Tuning a nanobody against a DUF402 domain-containing protein

The target is a DUF402 domain-containing protein from Bacillota, or possibly one domain of it. Its site combines aromatic and aliphatic side chains on several strands with an acidic stretch running from a loop into a helix.

Target sequence: MKKRFANAVKEGINEYYIKRVEEKYFNGYICLVKMKNVKKPWIVKDDELEDCILDENYEWLEIYPDNEKYAITAMFDDNNNLIEWYFDMIKTNGVENGVPYIYDLYLDLVIKSNGKEVVLDEDELKEALNNRDISKDDFNMAYKTMKKIQDKYRNNLGELIELTNKLYKEL

Starting binder, a 116-residue nanobody: QVQLVESGGGLVRTGGSLRLSCAASGSIFGDSRFKWYRQAPGLQREWIATIYSEDYARYASSVEGRFTGSRENEETVYLYLNNLEPEDTAVYYCEVRLKFSPVGYWGQGTQVTVSS

Predicted structure:
């Protein structure tokens, strides 16, 4: 299982800012990444839609809550419009030399700005279990965490939008 | 978009070795990984390896210790098949999977035939 640090995604030269946030609504780390000198845009397809998630001056707000089993990447275009939230299911997180990191459990949930959900990489989580790279408890926790996120936001996207905007303003 | 070409398959005797390669062309963005699968006649496609980086790969138990993957760069991976047995006869497929996308890209496959 491999450690993944904040600001890990690079297509050009990233500007980034890391902050510890300690508030009643949130405790954890955030990392705002601004994409600069992008060589090629990143275009993601699902069944019906094509979304550009990374291009020049796009911003990714990475959110690392304390004591949670997920991390969030909120992706903004160059006009500050929200594109989507990408939730990583994780075993644990930490901080090293002021830089937050996660241990990824493979399973991911995308919530698009219109509220549509896409689940990614279930096969990799299954492969990791079968190969004994993760425990059965880790496997079950990943799905439990994803369900918790879905239950919280599926009919209350405004709460996720509000959290995202509050954290963005911390920078 | 992304096109993958597998190569290196062929006919080899039991106990032999082959090196498969998978080369991608087109727009591959970062944080990608390459997955190897095989499909023997009449069977379902079987995952055999995932290659994340120069230093990190995972293998199915069925090929543990015999198959080794390596990654040359963002577009090219290899799979070294050692101590081949007739049961390893299959079409071997490569898939590139992008981190933030539900869609992977597949090659056409390369035939490996292991004779007794």
């Amino acid at each position: 299982m491999k450690k993944r640090f904040a600001n890990a995604v690079k297509e050009g030269i990233n500007e980034y800012y890391i902050k510890r946030v300690e508030e009643k609504y949130f405790n954890g780390y955030i990392c705002l990444v601004k994409m600069k000198n992008v060589k090629k845009p990143w275009i993601v397809k699902d069944d019906e839609l094509e979304d550009c998630i990374l291009d020049e001056n796009y911003e990714w707000l990475e959110i690392y809550p304390d004591n949670e089993k997920y991390a969030i990447t909120a992706m903004f275009d160059d006009n500050n419009n929200l594109i989507e939230w990408y939730f990583d299911m994780i075993k644990t997180n930490g901080v090293e030399n002021g830089v937050p990191y996660i241990y990824d459990l493979y399973l991911d949930l995308v919530i698009k700005s219109n509220g549509k959900e896409v689940v990614l990489d279930e096969d990799e989580l299954k492969e990791a279990l079968n190969n004994r790279d993760i425990s059965k408890d880790d496997f079950n926790m990943a799905y439990k965490t994803m369900k918790k996120i879905q239950d919280k936001y599926r009919n209350n996207l405004g709460e996720l939008i509000e959290l995202t905007n509050k954290l963005y303003k911390e920078l | 978009q992304v096109q993958l070409v597998e190569s290196g398959g062929g006919l080899v005797r039991t106990g032999g070795s082959l090196r498969l390669s998978c080369a991608a062309s087109g727009s591959i963005f970062g944080d990608s990984r390459f997955k190897w699968y095989r499909q023997a006649p009449g069977l379902q496609r079987e995952w055999i390896a995932t290659i994340y980086s120069e230093d990190y790969a995972r293998y199915a138990s069925s090929v543990e210790g015999r198959f080794t993957g390596s990654r040359e760069n963002e577009e090219t991976v290899y799979l070294y098949l050692n101590n081949l047995e007739p049961e390893d006869t299959a079409v071997y497929y490569c898939e590139v999977r992008l981190k933030f996308s539900p869609v992977g890209y597949w090659g056409q496959g390369t035939q490996v035939t292991v004779s007794s």

Numbering is sequential along each chain and follows no antibody scheme. All structures here are models, and the effects on binding are computed from them rather than measured. Each mutant is built on the best design so far, which I'll call the baseline. Mutations are always in the binder.

F100L changes a CDR3 residue whose ring sits among target V9, W42, I53, W60, M75 and Y86. Relative to the baseline, predicted binding deteriorates sharply. The mutant cannot be placed reliably on the target, so there are no new contacts to read. Leucine is hydrophobic but smaller and not flat, which suggests this pocket needs an aromatic ring to fill it. F100 stays.

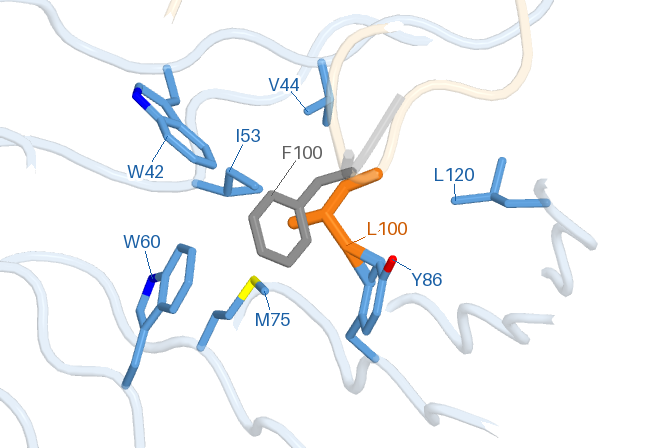
F100L among target W42, I53, W60, M75 and Y86, with the old side chain gray, the new one orange and target residues blue. These views use one predicted model apiece and draw its polar contacts as dashes; only those that persist from model to model count as bonds in the text.

F29Y, Y59L and V103I span the CDRs. F29 rests on target W42, the Y59 backbone hydrogen bonds to target N131, and V103 grazes target K45. On this target, the prediction is a probable improvement. Y29 keeps W42, reaches target E11 and K40, and hydrogen bonds to the target P41 backbone. L59 retains the backbone bond, I103 lies more fully against K45, and binder S61 gains a hydrogen bond to N131, although binder K99 loses its salt bridge to target D88. The added hydroxyl and the larger aliphatic side chain may each help, but their effects are not separated here. All three mutations enter the baseline.

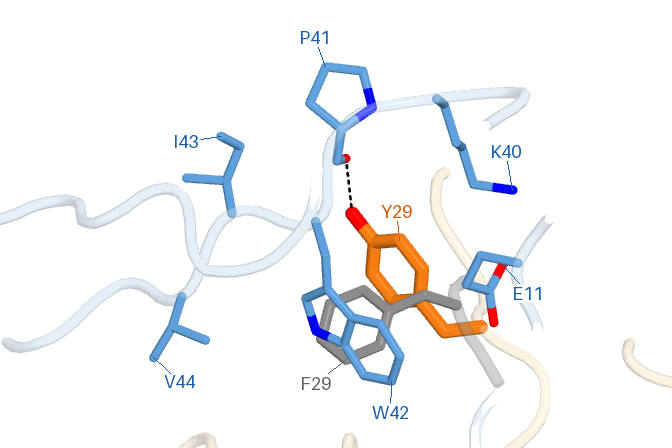
F29Y beside target E11, K40, P41 and W42.

Y29L, R58Y and K99F come together. Y29 has the contacts just described, R58 in CDR2 touches target Y106 and forms salt bridges with target E127 and D133, and K99 in CDR3 lies on target W42, near the positive target R4. Under these mutations, predicted affinity moves far downward. No dependable bound arrangement emerges, so the contacts cannot say whether the lost ring, the lost charges or the added bulk matters most. The baseline stands.

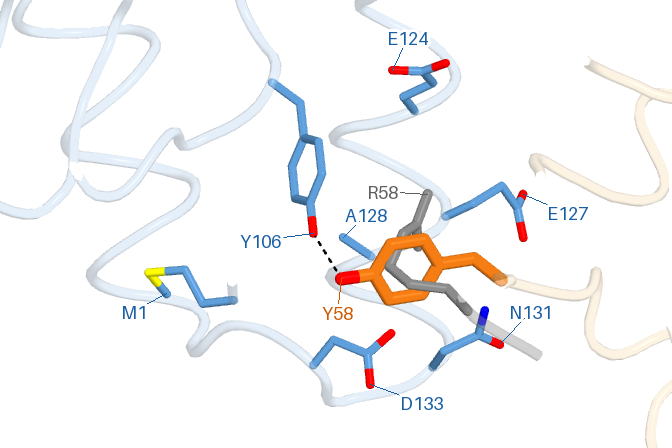
R58Y with target Y106, E127, N131 and D133.

F100Y adds a hydroxyl to the CDR3 ring lodged against target W42, I53, W60, M75 and Y86. The computed verdict is a gain. Y100 touches the same residues, and binder P102 regains a contact with target D46 that the starting design had. Tyrosine presumably preserves the aromatic fit, but no hydrogen bond appears for its hydroxyl, so the contacts leave its advantage largely unexplained. Y100 is carried forward.

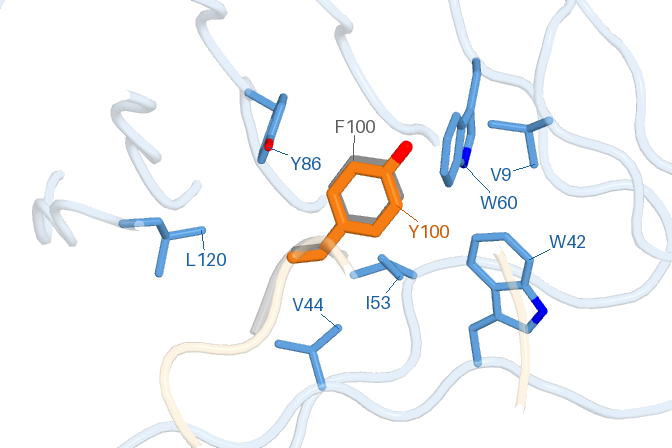
F100Y among target W42, I53, W60 and Y86.

G30M, R58F and R97F each introduce a hydrophobic side chain. G30 in CDR1 skims target E11 and W42, R58 meets target Y106 and pairs with target D133, and R97 in CDR3 pairs with target D121 and D123. Against the baseline, this mutant is predicted to lose heavily on binding. M30 reaches W42 and F58 lies along target E127, A128, N131 and D133, but F97 finds no lasting partner. Leaving those aspartates without their positive partners probably costs more than the new packing returns. None of these is kept.

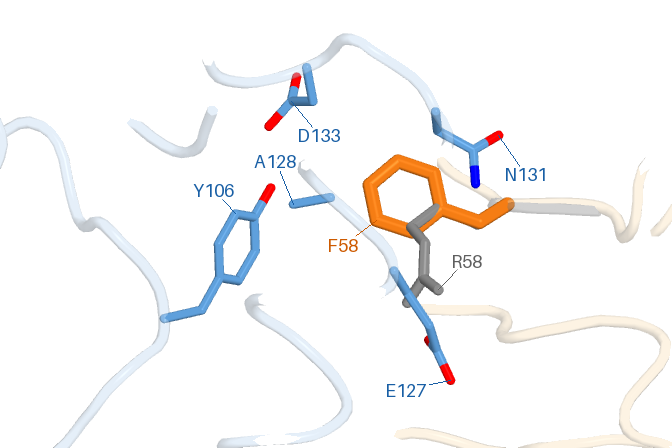
R58F near target Y106, E127, A128, N131 and D133, with the old binder laid onto the new pose.

D31F and R33N in CDR1 are combined with P102M in CDR3. D31 brushes target V9 and W42, R33 forms salt bridges with target D121 and E124, and P102 sits against target K45, D46 and L120. Relative to the baseline, modelled binding deteriorates badly, and the nanobody has no trustworthy placement. Removing a positive charge from the acidic patch is a plausible cause, though either of the bulkier replacements could contribute. The baseline is unchanged.

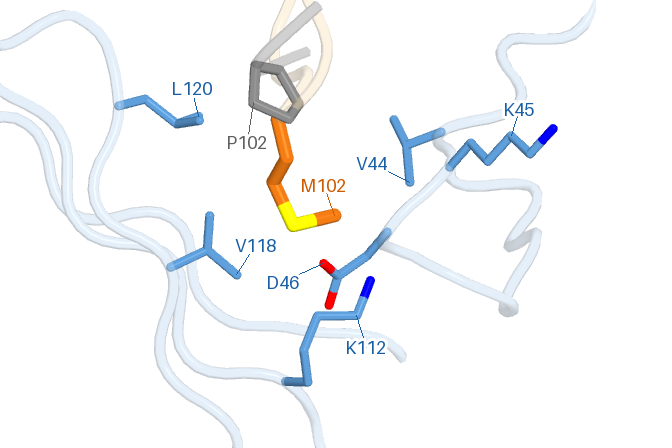
P102M beside target K45, D46, V118 and L120.

R33N and R97H replace the arginines paired with target D121, of which R33 also reaches target E124 and R97 target D123. On this target, the prediction is a probable impairment, and a large one. N33 only grazes E124, and H97 holds no consistent contact. Both replacements are shorter, asparagine is neutral and histidine mostly so, which likely leaves them without the reach or charge these carboxylates need. Their separate costs are unknown, and both arginines stay.

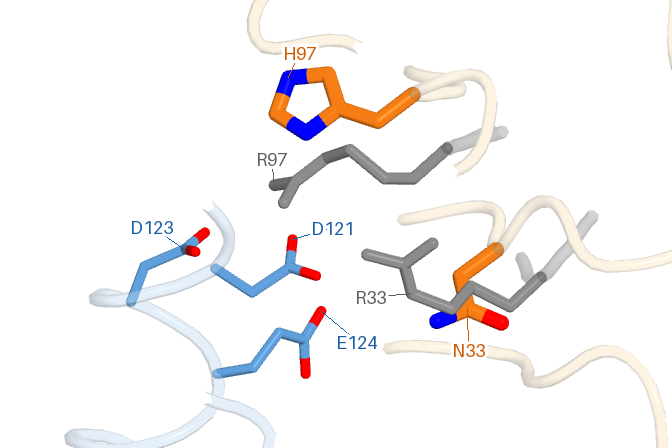
R33N and R97H facing target D121, D123 and E124.

Y100R puts a flexible, charged side chain where the ring meets target W42, I53, W60, M75 and Y86. Under Y100R, expected affinity moves steeply downward. R100 forms salt bridges with target D46 and E84 and keeps some packing, but no longer touches W60 or M75. Ion pairs apparently cannot substitute for a ring in this hydrophobic pocket, consistent with the leucine result. Y100 remains.

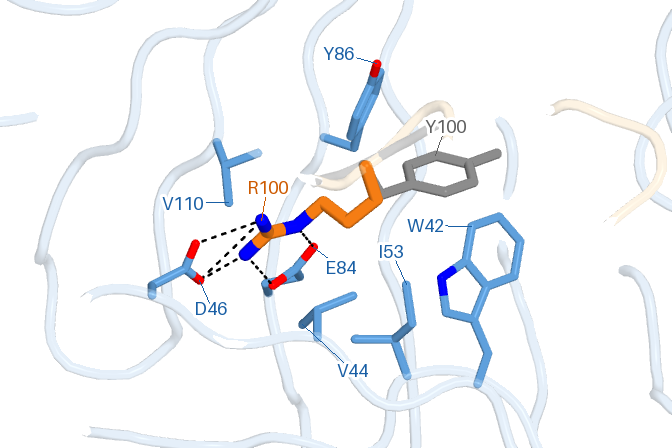
Y100R with target W42, D46, I53, E84 and Y86.

T50Y enlarges a CDR2 residue that lightly touches target E124 and E127. The computed verdict is a large loss. Y50 makes only glancing contact with target Y106 and E124, and binder R58 comes off Y106, though binder Y37 gains a hydrogen bond to E127. The ring may disturb its neighbors without finding a good seat of its own. T50 is retained.

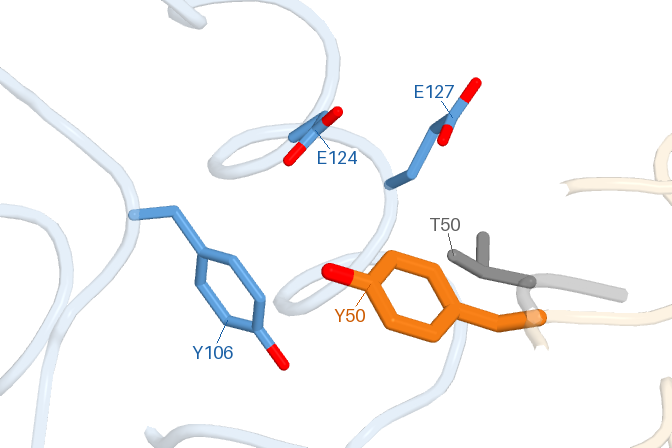
T50Y near target Y106, E124 and E127.

L59R changes the CDR2 residue whose backbone hydrogen bonds to target N131. Against the baseline, it is expected to lose on binding by a wide margin. R59 hardly reaches N131, the backbone bond is gone, and binder K35 loses its salt bridge to target E124. Arginine could in principle make the same backbone bond, so I suspect a change in how this segment sits. L59 stays.

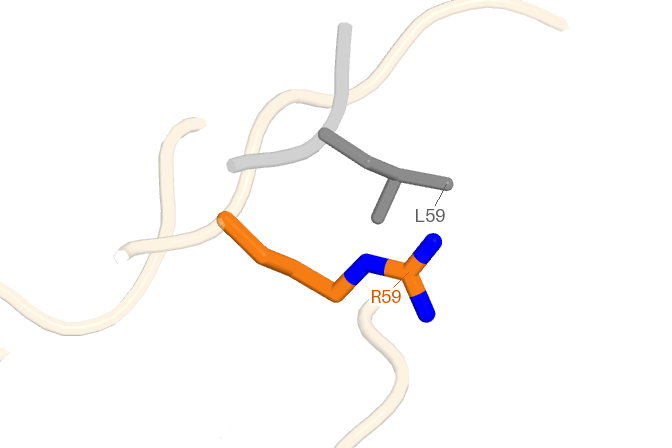
L59R on the binder, with no target residue close enough to be drawn.

Y52M and K99V alter CDR2 and CDR3. Y52 skims target Y106, while K99 leans on target Y86, close to the like charge of target R4. Relative to the baseline, predicted binding deteriorates greatly. M52 remains peripheral, V99 contacts target W42 in place of Y86, and binder R33 loses its salt bridge to target D121. Any relief of repulsion seems outweighed, though either mutation could be responsible. Both are dropped.

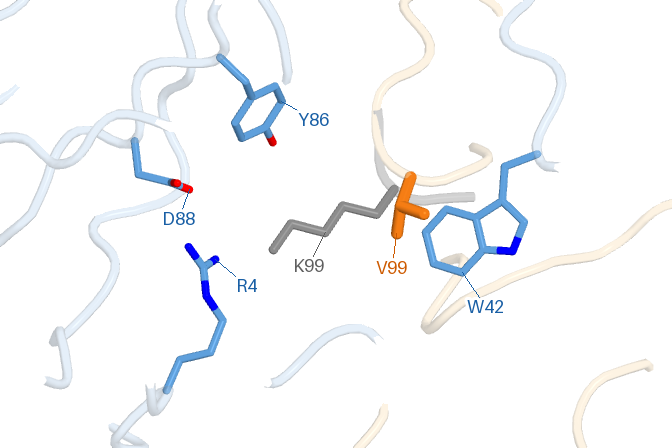
K99V with target R4, W42, Y86 and D88.

G30L, Y52E and L59F change the glycine near target E11 and W42, the tyrosine near target Y106, and the leucine whose backbone bonds to target N131. On this target, the modelled result is a probable severe impairment. L30 rests on W42, but E52 brings a negative charge close to target E124, and F59 lacks the backbone bond. Repulsion and a looser hold on N131 are both reasonable suspects. The baseline holds.

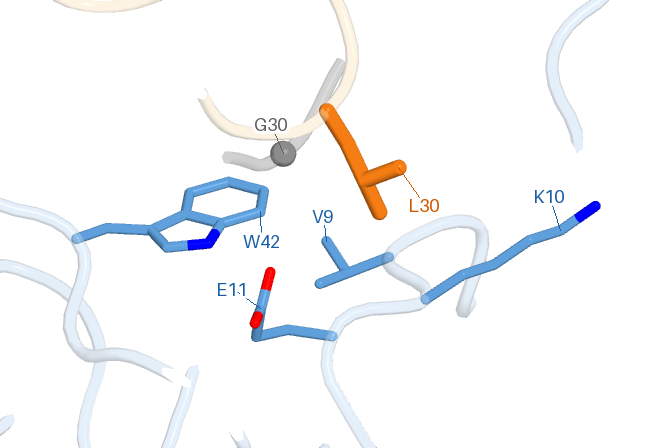
G30L beside target V9, K10, E11 and W42.

Y29F restores the original CDR1 residue, at a point where the tyrosine simply lies against target W42. Under Y29F, predicted affinity hardly moves. F29 keeps W42 and also touches target I43, while binder K99 recovers its salt bridge to target D88. The hydroxyl looks dispensable in this background, since either ring covers the tryptophan. With no clear advantage either way, Y29 stays.

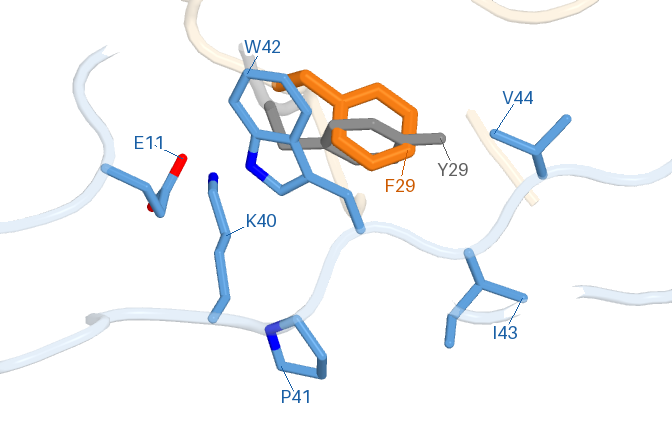
Y29F beside target K40, P41, W42 and I43.

D31T and D55E involve D31 in CDR1, which just brushes target V9 and W42, and D55 in CDR2, which has no regular target partner. The computed verdict is a large loss. T31 still brushes W42, and E55 remains unengaged. The contacts do not explain this result, and neither mutation is kept.

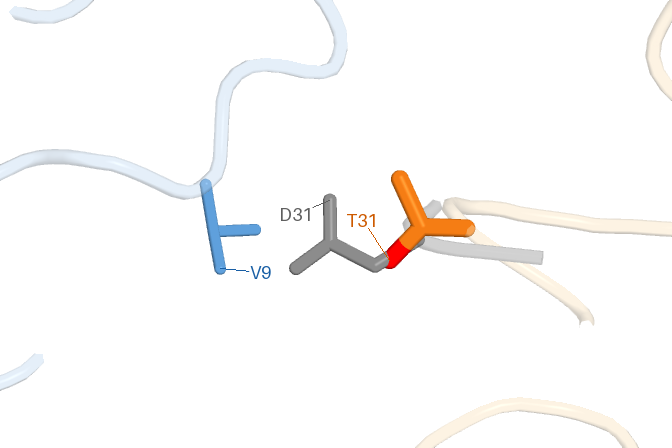
D31T near target V9.

Y100F and P102R both lie in CDR3, where Y100 fills the hydrophobic pocket and P102 meets target K45, D46 and L120. Against the baseline, the pair likely loses on predicted binding. The nanobody shifts: R102 pairs with target D46 and E84 but approaches the positive target K112, and F100 leaves target W42 and I53. Binder R33 and K35 lose their salt bridges to target D121 and D123, respectively. Accommodating the arginine may pull the interface out of register, but the mutant also undoes the favorable F100Y. Neither is adopted.

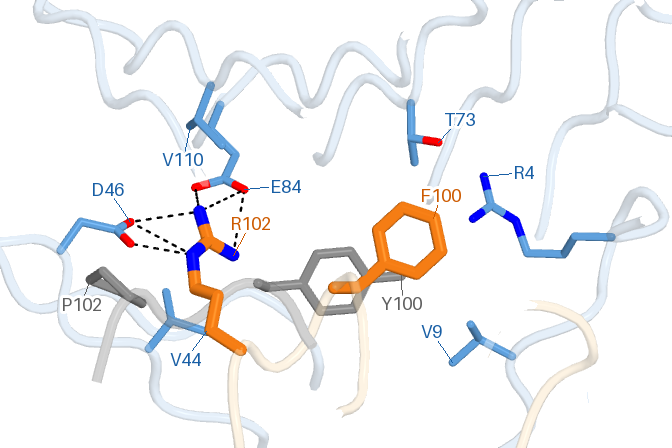
Y100F and P102R with target R4, V9, V44, D46 and E84.

G30R and D55S replace the CDR1 glycine that skims target E11 and W42 and the unengaged CDR2 aspartate. Relative to the baseline, computed binding deteriorates sharply. Neither new residue settles on the target, while binder K99 leaves target Y86 and binder P102 leaves target D46. Glycine may permit a loop shape that other residues disfavor, which would fit the M30 and L30 mutants too, but none of these isolates the position. The baseline stays.

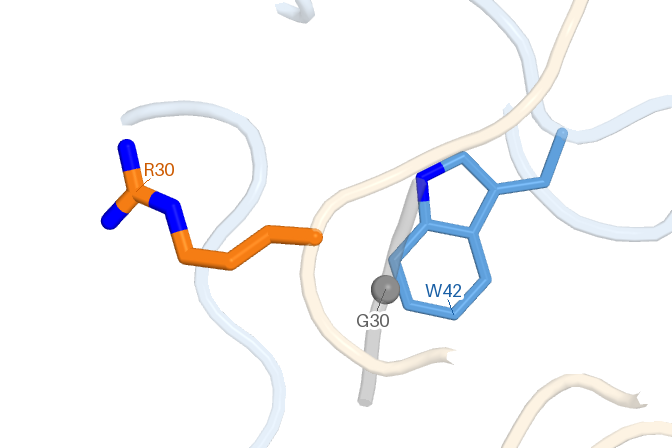
G30R near target W42.

R58Y and P102A replace the CDR2 arginine that touches target Y106 and pairs with target D133, and the CDR3 proline against target K45, D46 and L120. On this target, the prediction is a probable improvement. Y58 spreads over target Y106, E127, A128, N131 and D133, hydrogen bonding to Y106, D133 and the target M1 backbone. A102 keeps D46 and makes a main-chain hydrogen bond with the K45 backbone.

Tyrosine offers a hydroxyl that F58 lacks, and alanine a backbone NH that proline lacks, so either could drive the gain. The earlier loss with R58Y probably reflects its companions, Y29L and K99F, or the different background. Both mutations join the baseline.

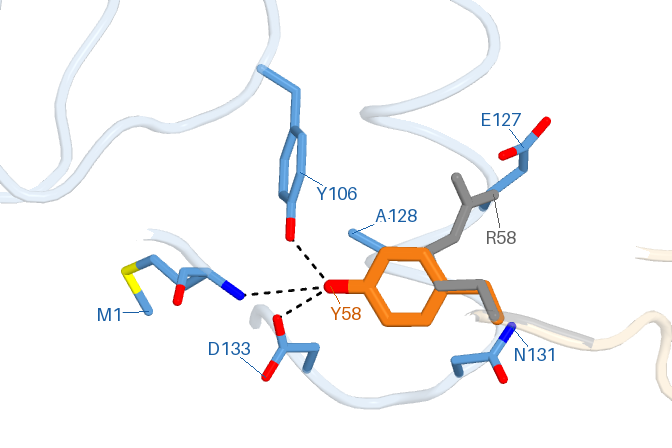
R58Y among target M1, Y106, E127, N131 and D133, with the old binder laid onto the new pose.

Y52L and Y56W in CDR2 are combined with A102I. In this baseline both tyrosines lie against target Y106. Y52 hydrogen bonds to target E124, Y56 to Y106 and the target M1 backbone, and A102 to the target K45 backbone. Under these mutations, predicted affinity moves far downward. L52 only grazes Y106, and W56 trades the tyrosine's contacts for one with target D133. I102 keeps the backbone bond and adds target V118 and L120, so the lost CDR2 network is the likelier cause, though I102 is not cleared. None is kept.

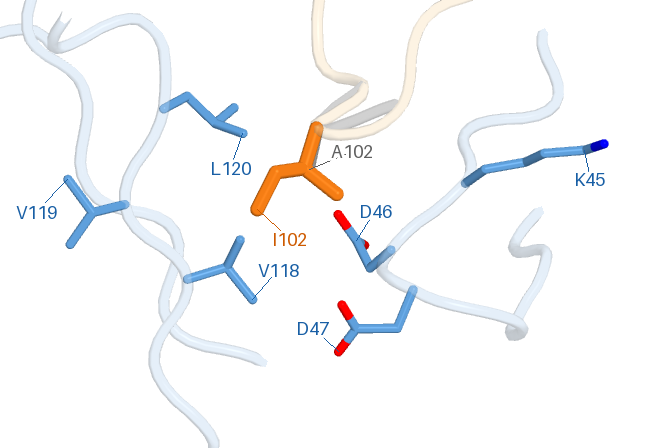
A102I beside target K45, D46, V118 and L120.

The best design overall carries F29Y, R58Y, Y59L, F100Y, P102A and V103I. It is predicted to bind far better than the starting nanobody, and its interface is modelled with confidence.

Final sequence: QVQLVESGGGLVRTGGSLRLSCAASGSIYGDSRFKWYRQAPGLQREWIATIYSEDYAYLASSVEGRFTGSRENEETVYLYLNNLEPEDTAVYYCEVRLKYSAIGYWGQGTQVTVSS

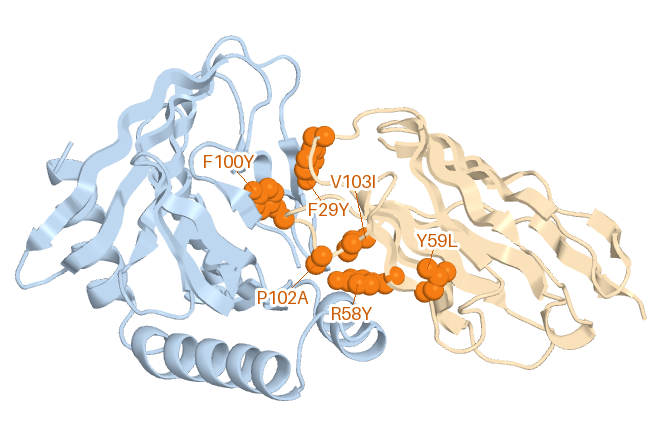
The whole final complex, with the target pale blue, the binder pale orange and side chains that differ from the start as orange spheres.

The predictions favor an aromatic ring at binder position 100, preferably tyrosine, in the pocket formed by target W42, I53, W60, M75 and Y86. At binder position 29, either tyrosine or phenylalanine serves against W42. They also favor keeping the long, positive binder residues R33, K35 and R97 opposite target D121, D123, E124 and E127, although the case for K35 rests on contacts alone.

With less certainty, because the mutations come in groups, they favor tyrosines at binder positions 52, 56 and 58 to pack and hydrogen bond around target Y106. The same caution applies to binder A102, with its free backbone NH, and I103 alongside target K45 and D46. Binder L59 should keep its backbone within reach of target N131.

The clearest things to avoid are leucine or arginine at binder position 100, tyrosine at 50 and arginine at 59, so an acidic site is no reason to add positive charge everywhere. The predictions also lean toward leaving binder G30, D31, D55 and K99 alone, since every combination that changes one of them fares much worse.